The binder covers a patch of 50S ribosomal protein L7ae from Bacillota in which a helix, a short loop and a beta strand lie side by side. The helix displays several hydrophobic side chains, while the strand offers backbone groups for hydrogen bonding. The binder is a 126-residue nanobody. Every structure and every effect on binding described here comes from computation, and none has been measured.

Target sequence: MFLEEVKNGAPTVVGVKQTQKALVKETARGVIVAMDASDHITGPVRALCGIHQVPVETVPTMQELGKACGIHVGAAVAAVLETR

Starting nanobody: EVQLVESGGGLVQPGGSLRLSCAASGRNLSTYAMAWYRQAPGKGRELVAGIPDDGTTVYADSVKGRFTISRDNAKNTLYLQMNSLRPEDTAVYYCAAIRPFPPGPRGTRRYPIDYWGQGTLVTVSS

Co-folded model of the target and the binder:
Amino acid sequence: MFLEEVKNGAPTVVGVKQTQKALVKETARGVIVAMDASDHITGPVRALCGIHQVPVETVPTMQELGKACGIHVGAAVAAVLETR
Amino acid sequence: EVQLVESGGGLVQPGGSLRLSCAASGRNLSTYAMAWYRQAPGKGRELVAGIPDDGTTVYADSVKGRFTISRDNAKNTLYLQMNSLRPEDTAVYYCAAIRPFPPGPRGTRRYPIDYWGQGTLVTVSS
Repeated sequence: MFLEEVKNGAPTVVGVKQTQKALVKETARGVIVAMDASDHITGPVRALCGIHQVPVETVPTMQELGKACGIHVGAAVAAVLETR
Repeated sequence: EVQLVESGGGLVQPGGSLRLSCAASGRNLSTYAMAWYRQAPGKGRELVAGIPDDGTTVYADSVKGRFTISRDNAKNTLYLQMNSLRPEDTAVYYCAAIRPFPPGPRGTRRYPIDYWGQGTLVTVSS
């Protein structure tokens, strides 16, 4: 669901630091996590999602998430932003 | 059986301080994210502060600089130091524990709150 929104141009930030920032500022309405990313990388983001009660979607690989976000490298996490 | 028990609430003048505690029993919660929520009369419950298992901290904008969340995993206890209290901080404060579920195959999930405390009332009255 969020992955399709990202592919269709929804406002998105990519990477751990940008995703954490969006969660803390409460501008994230959903987060996507790659299953092949290290738990050390994704764990803190997943914990923030729980604290802020933001839905988490999973995708199989960092390559798939990176491609959906329109970048040339894999991505461990991304946040879909509130439009308002 | 897991129980979260809040204490430390009470009546305080504006500008005053309180320290809330949340003692957990029945399970070691060191791997859980922990948080304080509050609910003012006639309002919904809102996040006050959170602390994931890695020890980072997050705060609602309305309490930044005034409140400090901390945890003592050896005592299985969560704390909230509340300074410079204002009348708008008046609420029932709830301790909560959240286990982030491991990601599964493709899908969307919201992390449920696994455990809630009973709440402790904080009243800030001029």

Numbering is sequential along each chain and follows no antibody scheme. In the starting model, binder A33, L47, P52 and I98 gather around target I51 on the helix, and binder Y37 hydrogen-bonds to that residue's backbone. The long CDR3 loop runs along target V56 to T58. Each step alters the best design so far, called the reference, and is judged against it.

In step 1, the substitution P100R is predicted to underperform the reference. Binder P100, in CDR3, rests against A47 on the target helix. Proline is compact and restrains the backbone, so a long, charged arginine may fit poorly or loosen the loop. The variant cannot be placed reliably on the target, which leaves both ideas untested.

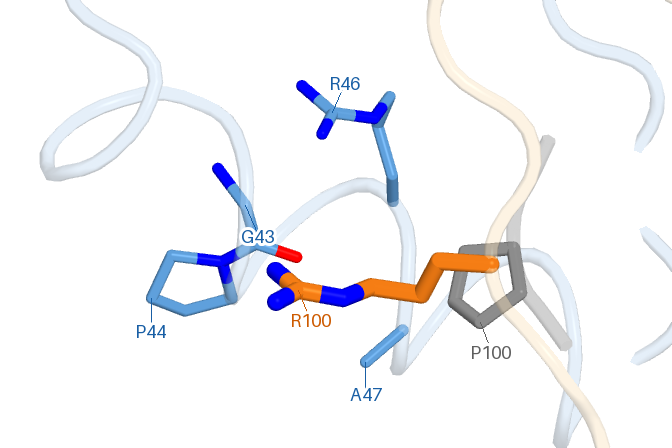
P100R is shown with the old side chain in gray, the new one in orange, and target G43, P44, R46 and A47 in blue. Dashes in these pictures mark polar contacts in a single prediction; a bond that most other predictions lack is treated as absent in the text.

Step 2 examines G50E/D54T/P102E, and predicted binding is diminished. Binder G50 and D54 in CDR2 and P102 in CDR3 only graze target I51, P44 and R46, respectively. The new contacts are uncertain. A glutamate beside the hydrophobic target I51 is a plausible liability, but the three substitutions cannot be separated.

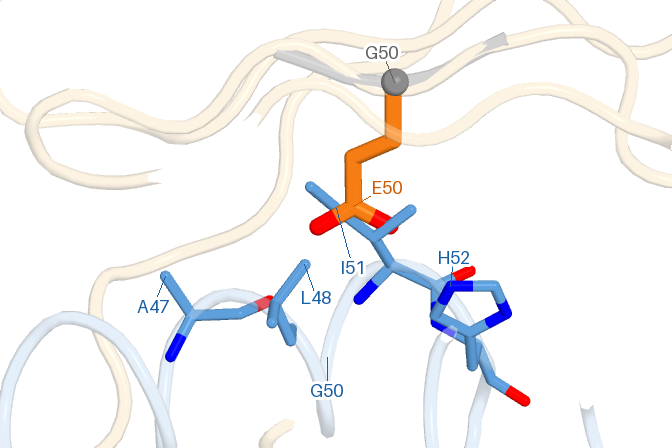
G50E is overlaid on the reference pose, near target A47, L48, I51 and H52.

In step 3, Y111F within CDR3 has a roughly neutral influence on predicted binding. Binder Y111 lies against target R46, C49, G50 and V56. Phenylalanine keeps the ring and drops the hydroxyl, which suggests that the hydroxyl adds little here, although no dependable model shows where the new ring sits. The reference keeps its tyrosine.

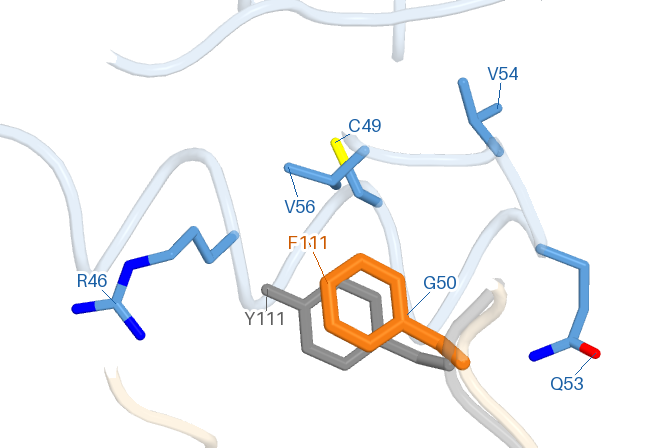
Y111F appears among target R46, C49, G50, Q53 and V56.

Should the binder carry G50F/P52V/P105Q, as in step 4, its affinity is expected to fall. Binder G50 brushes target I51, P52 contacts target A47 and I51, and the backbone of P105 hydrogen-bonds to target T58. The variant's placement is unresolved. Added bulk near the helix or the loss of two backbone-restraining prolines could be responsible.

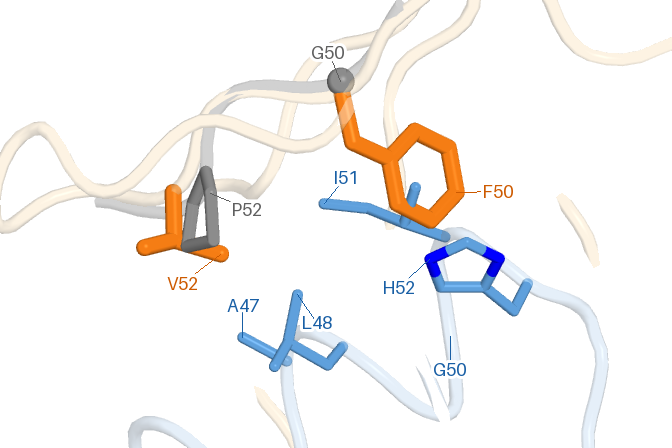
P52V and G50F are laid onto the reference pose beside target A47, L48, I51 and H52.

Applied to the reference in step 5, Y111D disfavors predicted binding. Aspartate might seem a natural partner for target R46, but no trustworthy pose emerges to support that pairing. Since phenylalanine is tolerated and aspartate is not, the likely requirement is a broad ring that can span target R46, C49, G50 and V56.

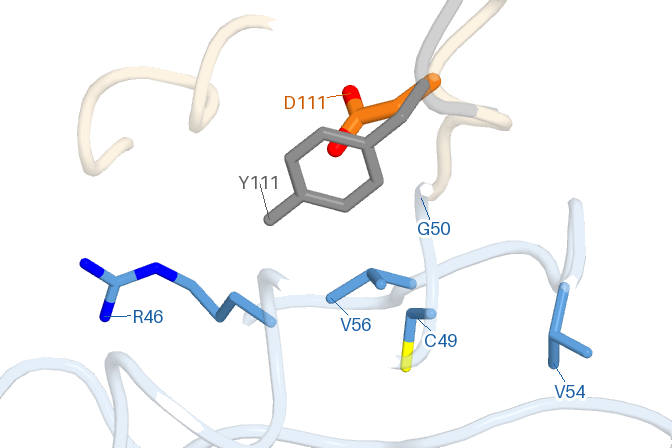
Y111D is drawn with target R46, C49, G50, V54 and V56.

In step 6, G50I ranks below the reference in computed binding. This isolates binder position 50, where glycine makes only glancing contact with target I51. A hydrophobic side chain could in principle extend that contact, but there may be no room for one. Without a firm model of the variant, crowding remains an inference.

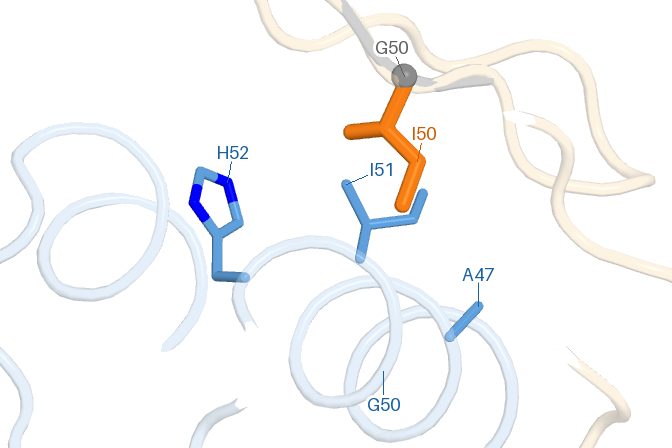
G50I is superimposed on the reference pose with target A47, G50, I51 and H52.

Step 7 tests G50M/I51W/I113N, which weakens modelled binding. The binder's own G50 and I51 both sit at the margin of target I51, and binder I113 in CDR3 just reaches target Q53. The new side chains cannot be located with confidence. Two larger residues in CDR2 would fit the crowding idea, though the asparagine may also contribute.

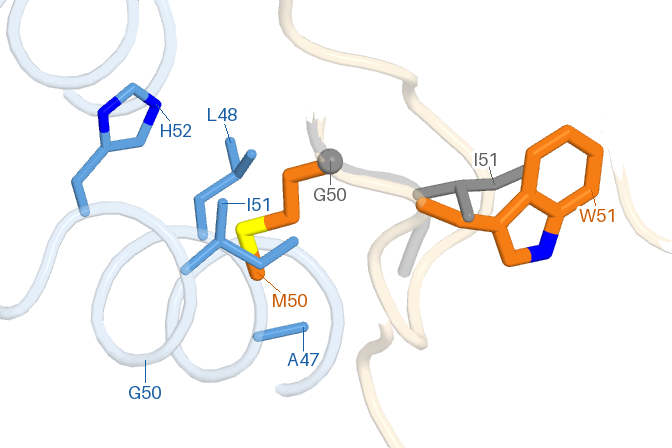
Binder substitutions G50M and I51W are set on the reference pose, facing target A47, L48, I51 and H52.

In step 8, I113Y at the edge of the binding region works against predicted binding. The isoleucine scarcely meets target Q53, and the tyrosine variant has no reliable pose. So slight a contact does not explain the loss.

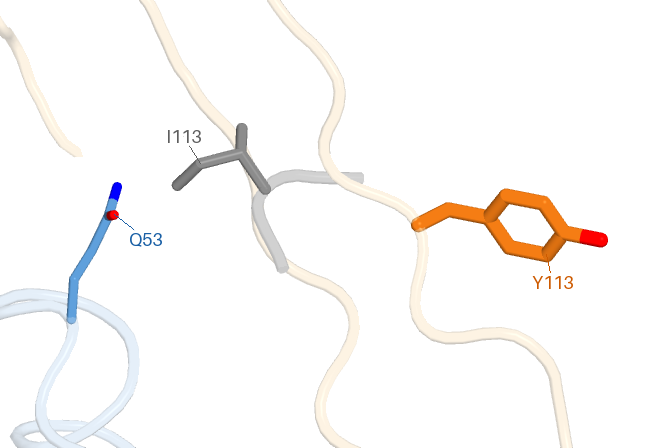
I113Y is overlaid on the reference pose next to target Q53.

If the binder takes G50T, in step 9, its predicted affinity drops. Threonine is smaller and more polar than isoleucine, yet it too fares worse than glycine beside target I51, again with uncertain placement. This suggests that even a modest side chain is too much, or that the binder needs glycine's backbone freedom here.

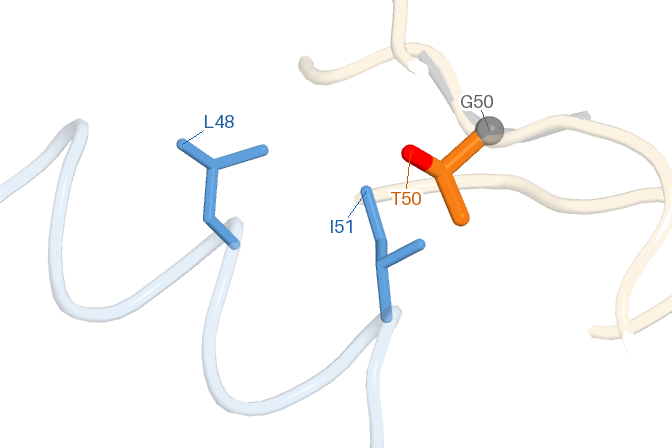
G50T is shown on the reference pose with target L48 and I51.

Introduced in step 10, P103W leaves computed binding about level. Binder P103 in CDR3 leans on target R46, and where the tryptophan goes is unclear. Tolerance of such a different residue hints that this part of the loop has room to spare. The starting design is still the reference.

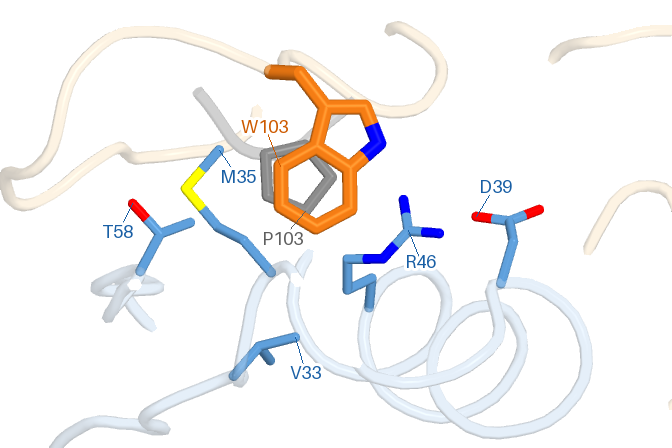
P103W appears with target V33, M35, D39, R46 and T58.

In step 11, P52T/P105F/R110K is predicted to outperform the reference. Where binder P52 touches target A47 and I51, T52 touches A47 and L48. Binder P105 offers a backbone hydrogen bond to target T58, and F105 brings a ring that packs against target V56 and T58. Binder K110 lies along target Q53 and P55 but lacks the arginine's hydrogen bond to the Q53 backbone.

Elsewhere, binder F101 gains contact with target V56, and binder G104 loses its backbone hydrogen bond to target T58. Wider hydrophobic coverage of the helix and strand may explain the gain, but no single substitution can be credited. All three pass into the new reference.

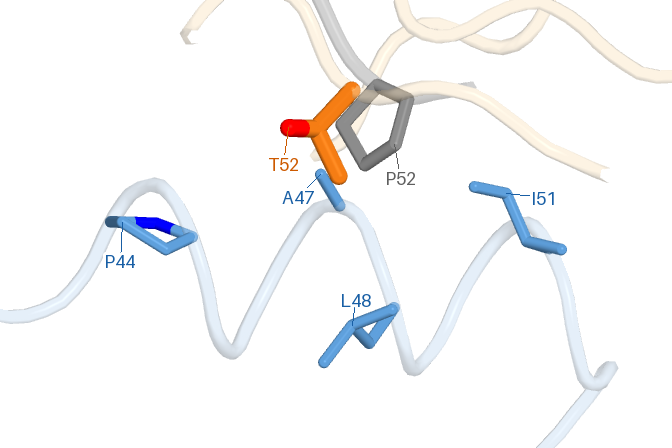
P52T is drawn beside target P44, A47, L48 and I51.

Step 12 examines G50R, and predicted binding is greatly diminished. The glycine that skims target I51 gives way to a long, charged side chain, and the complex can no longer be modelled with confidence. Hydrophobic, polar and charged replacements have now each lost on their own, so lack of space is a likelier common cause than any one chemistry.

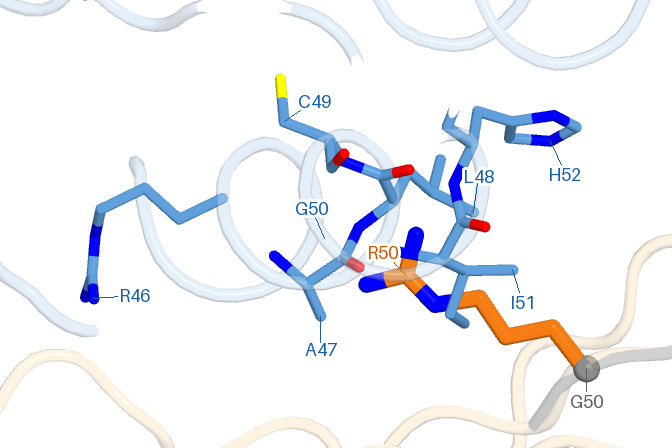
G50R is laid onto the reference pose against target residues R46 through H52.

In step 13, V58T within CDR2 strongly favors predicted binding and is carried forward. Binder V58 makes only faint contact with target V24, L48, I51 and H52. Threonine settles against V24, L48 and H52 and hydrogen-bonds to H52. The two side chains have nearly the same shape, with a hydroxyl replacing a methyl group, so the gain probably comes from giving the histidine a polar partner without adding bulk.

The surroundings adjust too. Binder A33 meets target A47 and binder T56 meets target L48, while binder F101 leaves target V56. Binder D61 comes close to target E26, a pairing of negative charges that the benefits apparently outweigh.

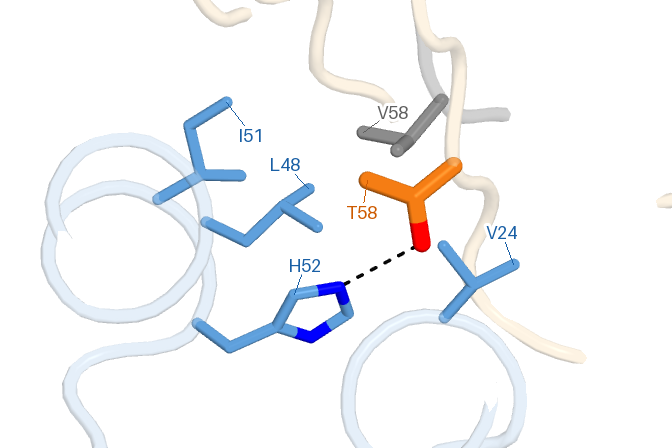
V58T is shown among target V24, L48, I51 and H52.

Should the binder carry K110R, as in step 14, its affinity is predicted to rise, and this variant becomes the reference. Both residues lie against target Q53 and P55, but arginine restores the hydrogen bond to the Q53 backbone, plausibly through the reach and multiple donors of its guanidinium group. Binder A35, F101 and Y111 also gain contact with target I51, R46 and C49, respectively.

In exchange, binder T56 parts from target L48, and hydrogen bonds are lost from the binder F105 backbone to target T58 and from binder T108 to target E57. Because undoing R110K helps, the gain in step 11 probably comes from P52T, P105F or both.

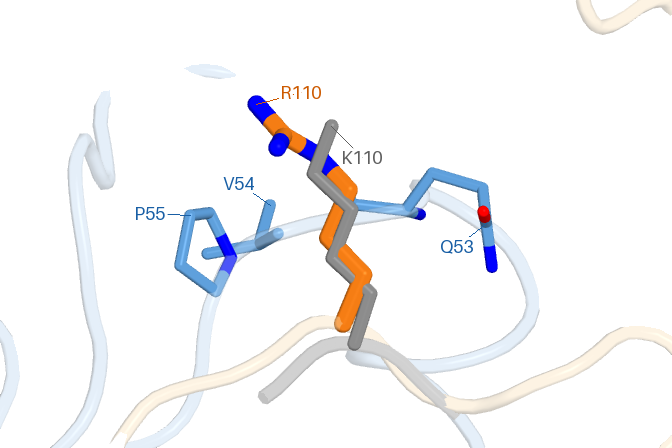
K110R appears alongside target Q53, V54 and P55.

Applied to the reference in step 15, G107N sharply disfavors modelled binding. Binder G107 pairs backbone to backbone with target T58, whereas N107 loses that bonding and merely grazes target V56 and E57. Binder T108 gains a backbone hydrogen bond with target V56 but gives up packing against target F2 and E57, and binder P100 leaves target A47. Glycine probably permits a close approach or backbone geometry that asparagine disrupts, and it is retained.

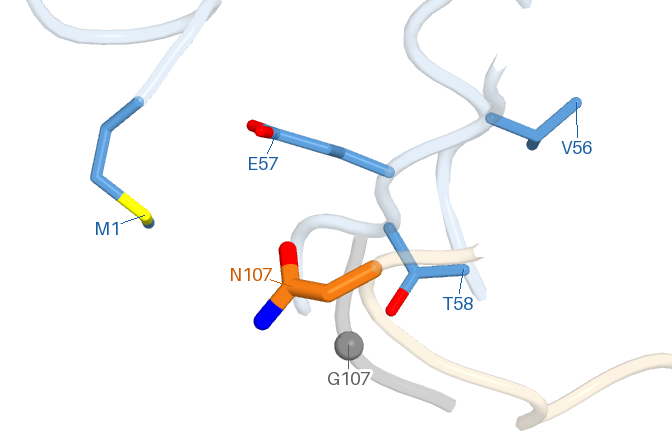
G107N is drawn with target M1, V56, E57 and T58.

In step 16, T58H on the binder falls far short of the reference in predicted binding. The threonine fits against target V24, L48 and H52 and hydrogen-bonds to the last of these, while the histidine variant yields no convincing pose. Histidine can also form hydrogen bonds, but its ring is probably too large or presents its polar atoms in unsuitable places. Together with the valine comparison, this suggests that both size and polarity matter.

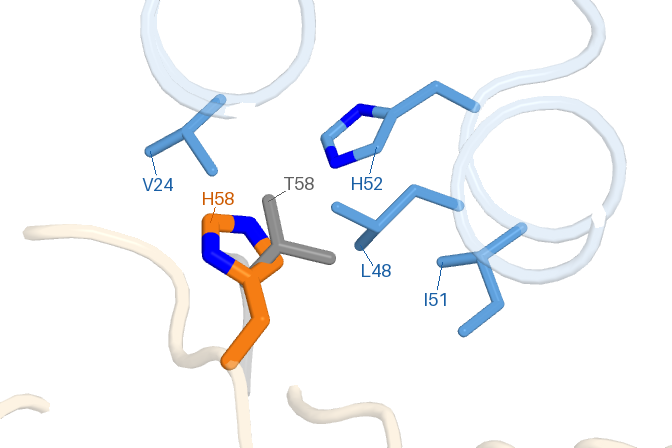
Binder substitution T58H is shown with target V24, L48, I51 and H52.

The best design overall is the one from step 14. It differs from the start by P52T/V58T/P105F, is predicted to bind far better, and has a confidently modelled interface.

Final nanobody: EVQLVESGGGLVQPGGSLRLSCAASGRNLSTYAMAWYRQAPGKGRELVAGITDDGTTTYADSVKGRFTISRDNAKNTLYLQMNSLRPEDTAVYYCAAIRPFPPGFRGTRRYPIDYWGQGTLVTVSS

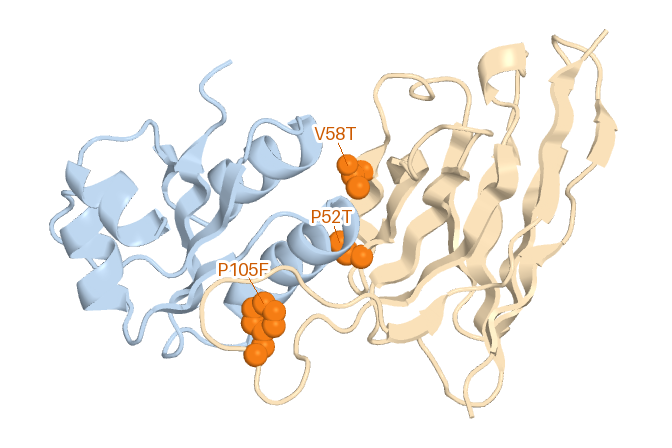
The whole final complex is shown with the target in pale blue, the binder in pale orange and the side chains that differ from the start as orange spheres.

Along the target helix, the predictions favor a close, largely hydrophobic fit. Binder A33, A35, L47 and I98 surround target I51, with binder Y37 bonding to its backbone and binder T52 and P100 resting on target A47. Binder position 58 does best with threonine, small enough to pack against target V24 and L48 and able to hydrogen-bond to target H52. Binder position 50 is best left as glycine.

Along the target's loop and strand, the predictions favor backbone pairing through binder G107 and R109, an arginine at 110 to reach the backbone of target Q53, and an aromatic ring at 111. Binder F105 adds packing on the strand, though its benefit is not separated from that of T52. The changes to avoid on the binder are a side chain at 50 or 107, a bulky ring at 58, arginine at 100, aspartate at 111 and tyrosine at 113.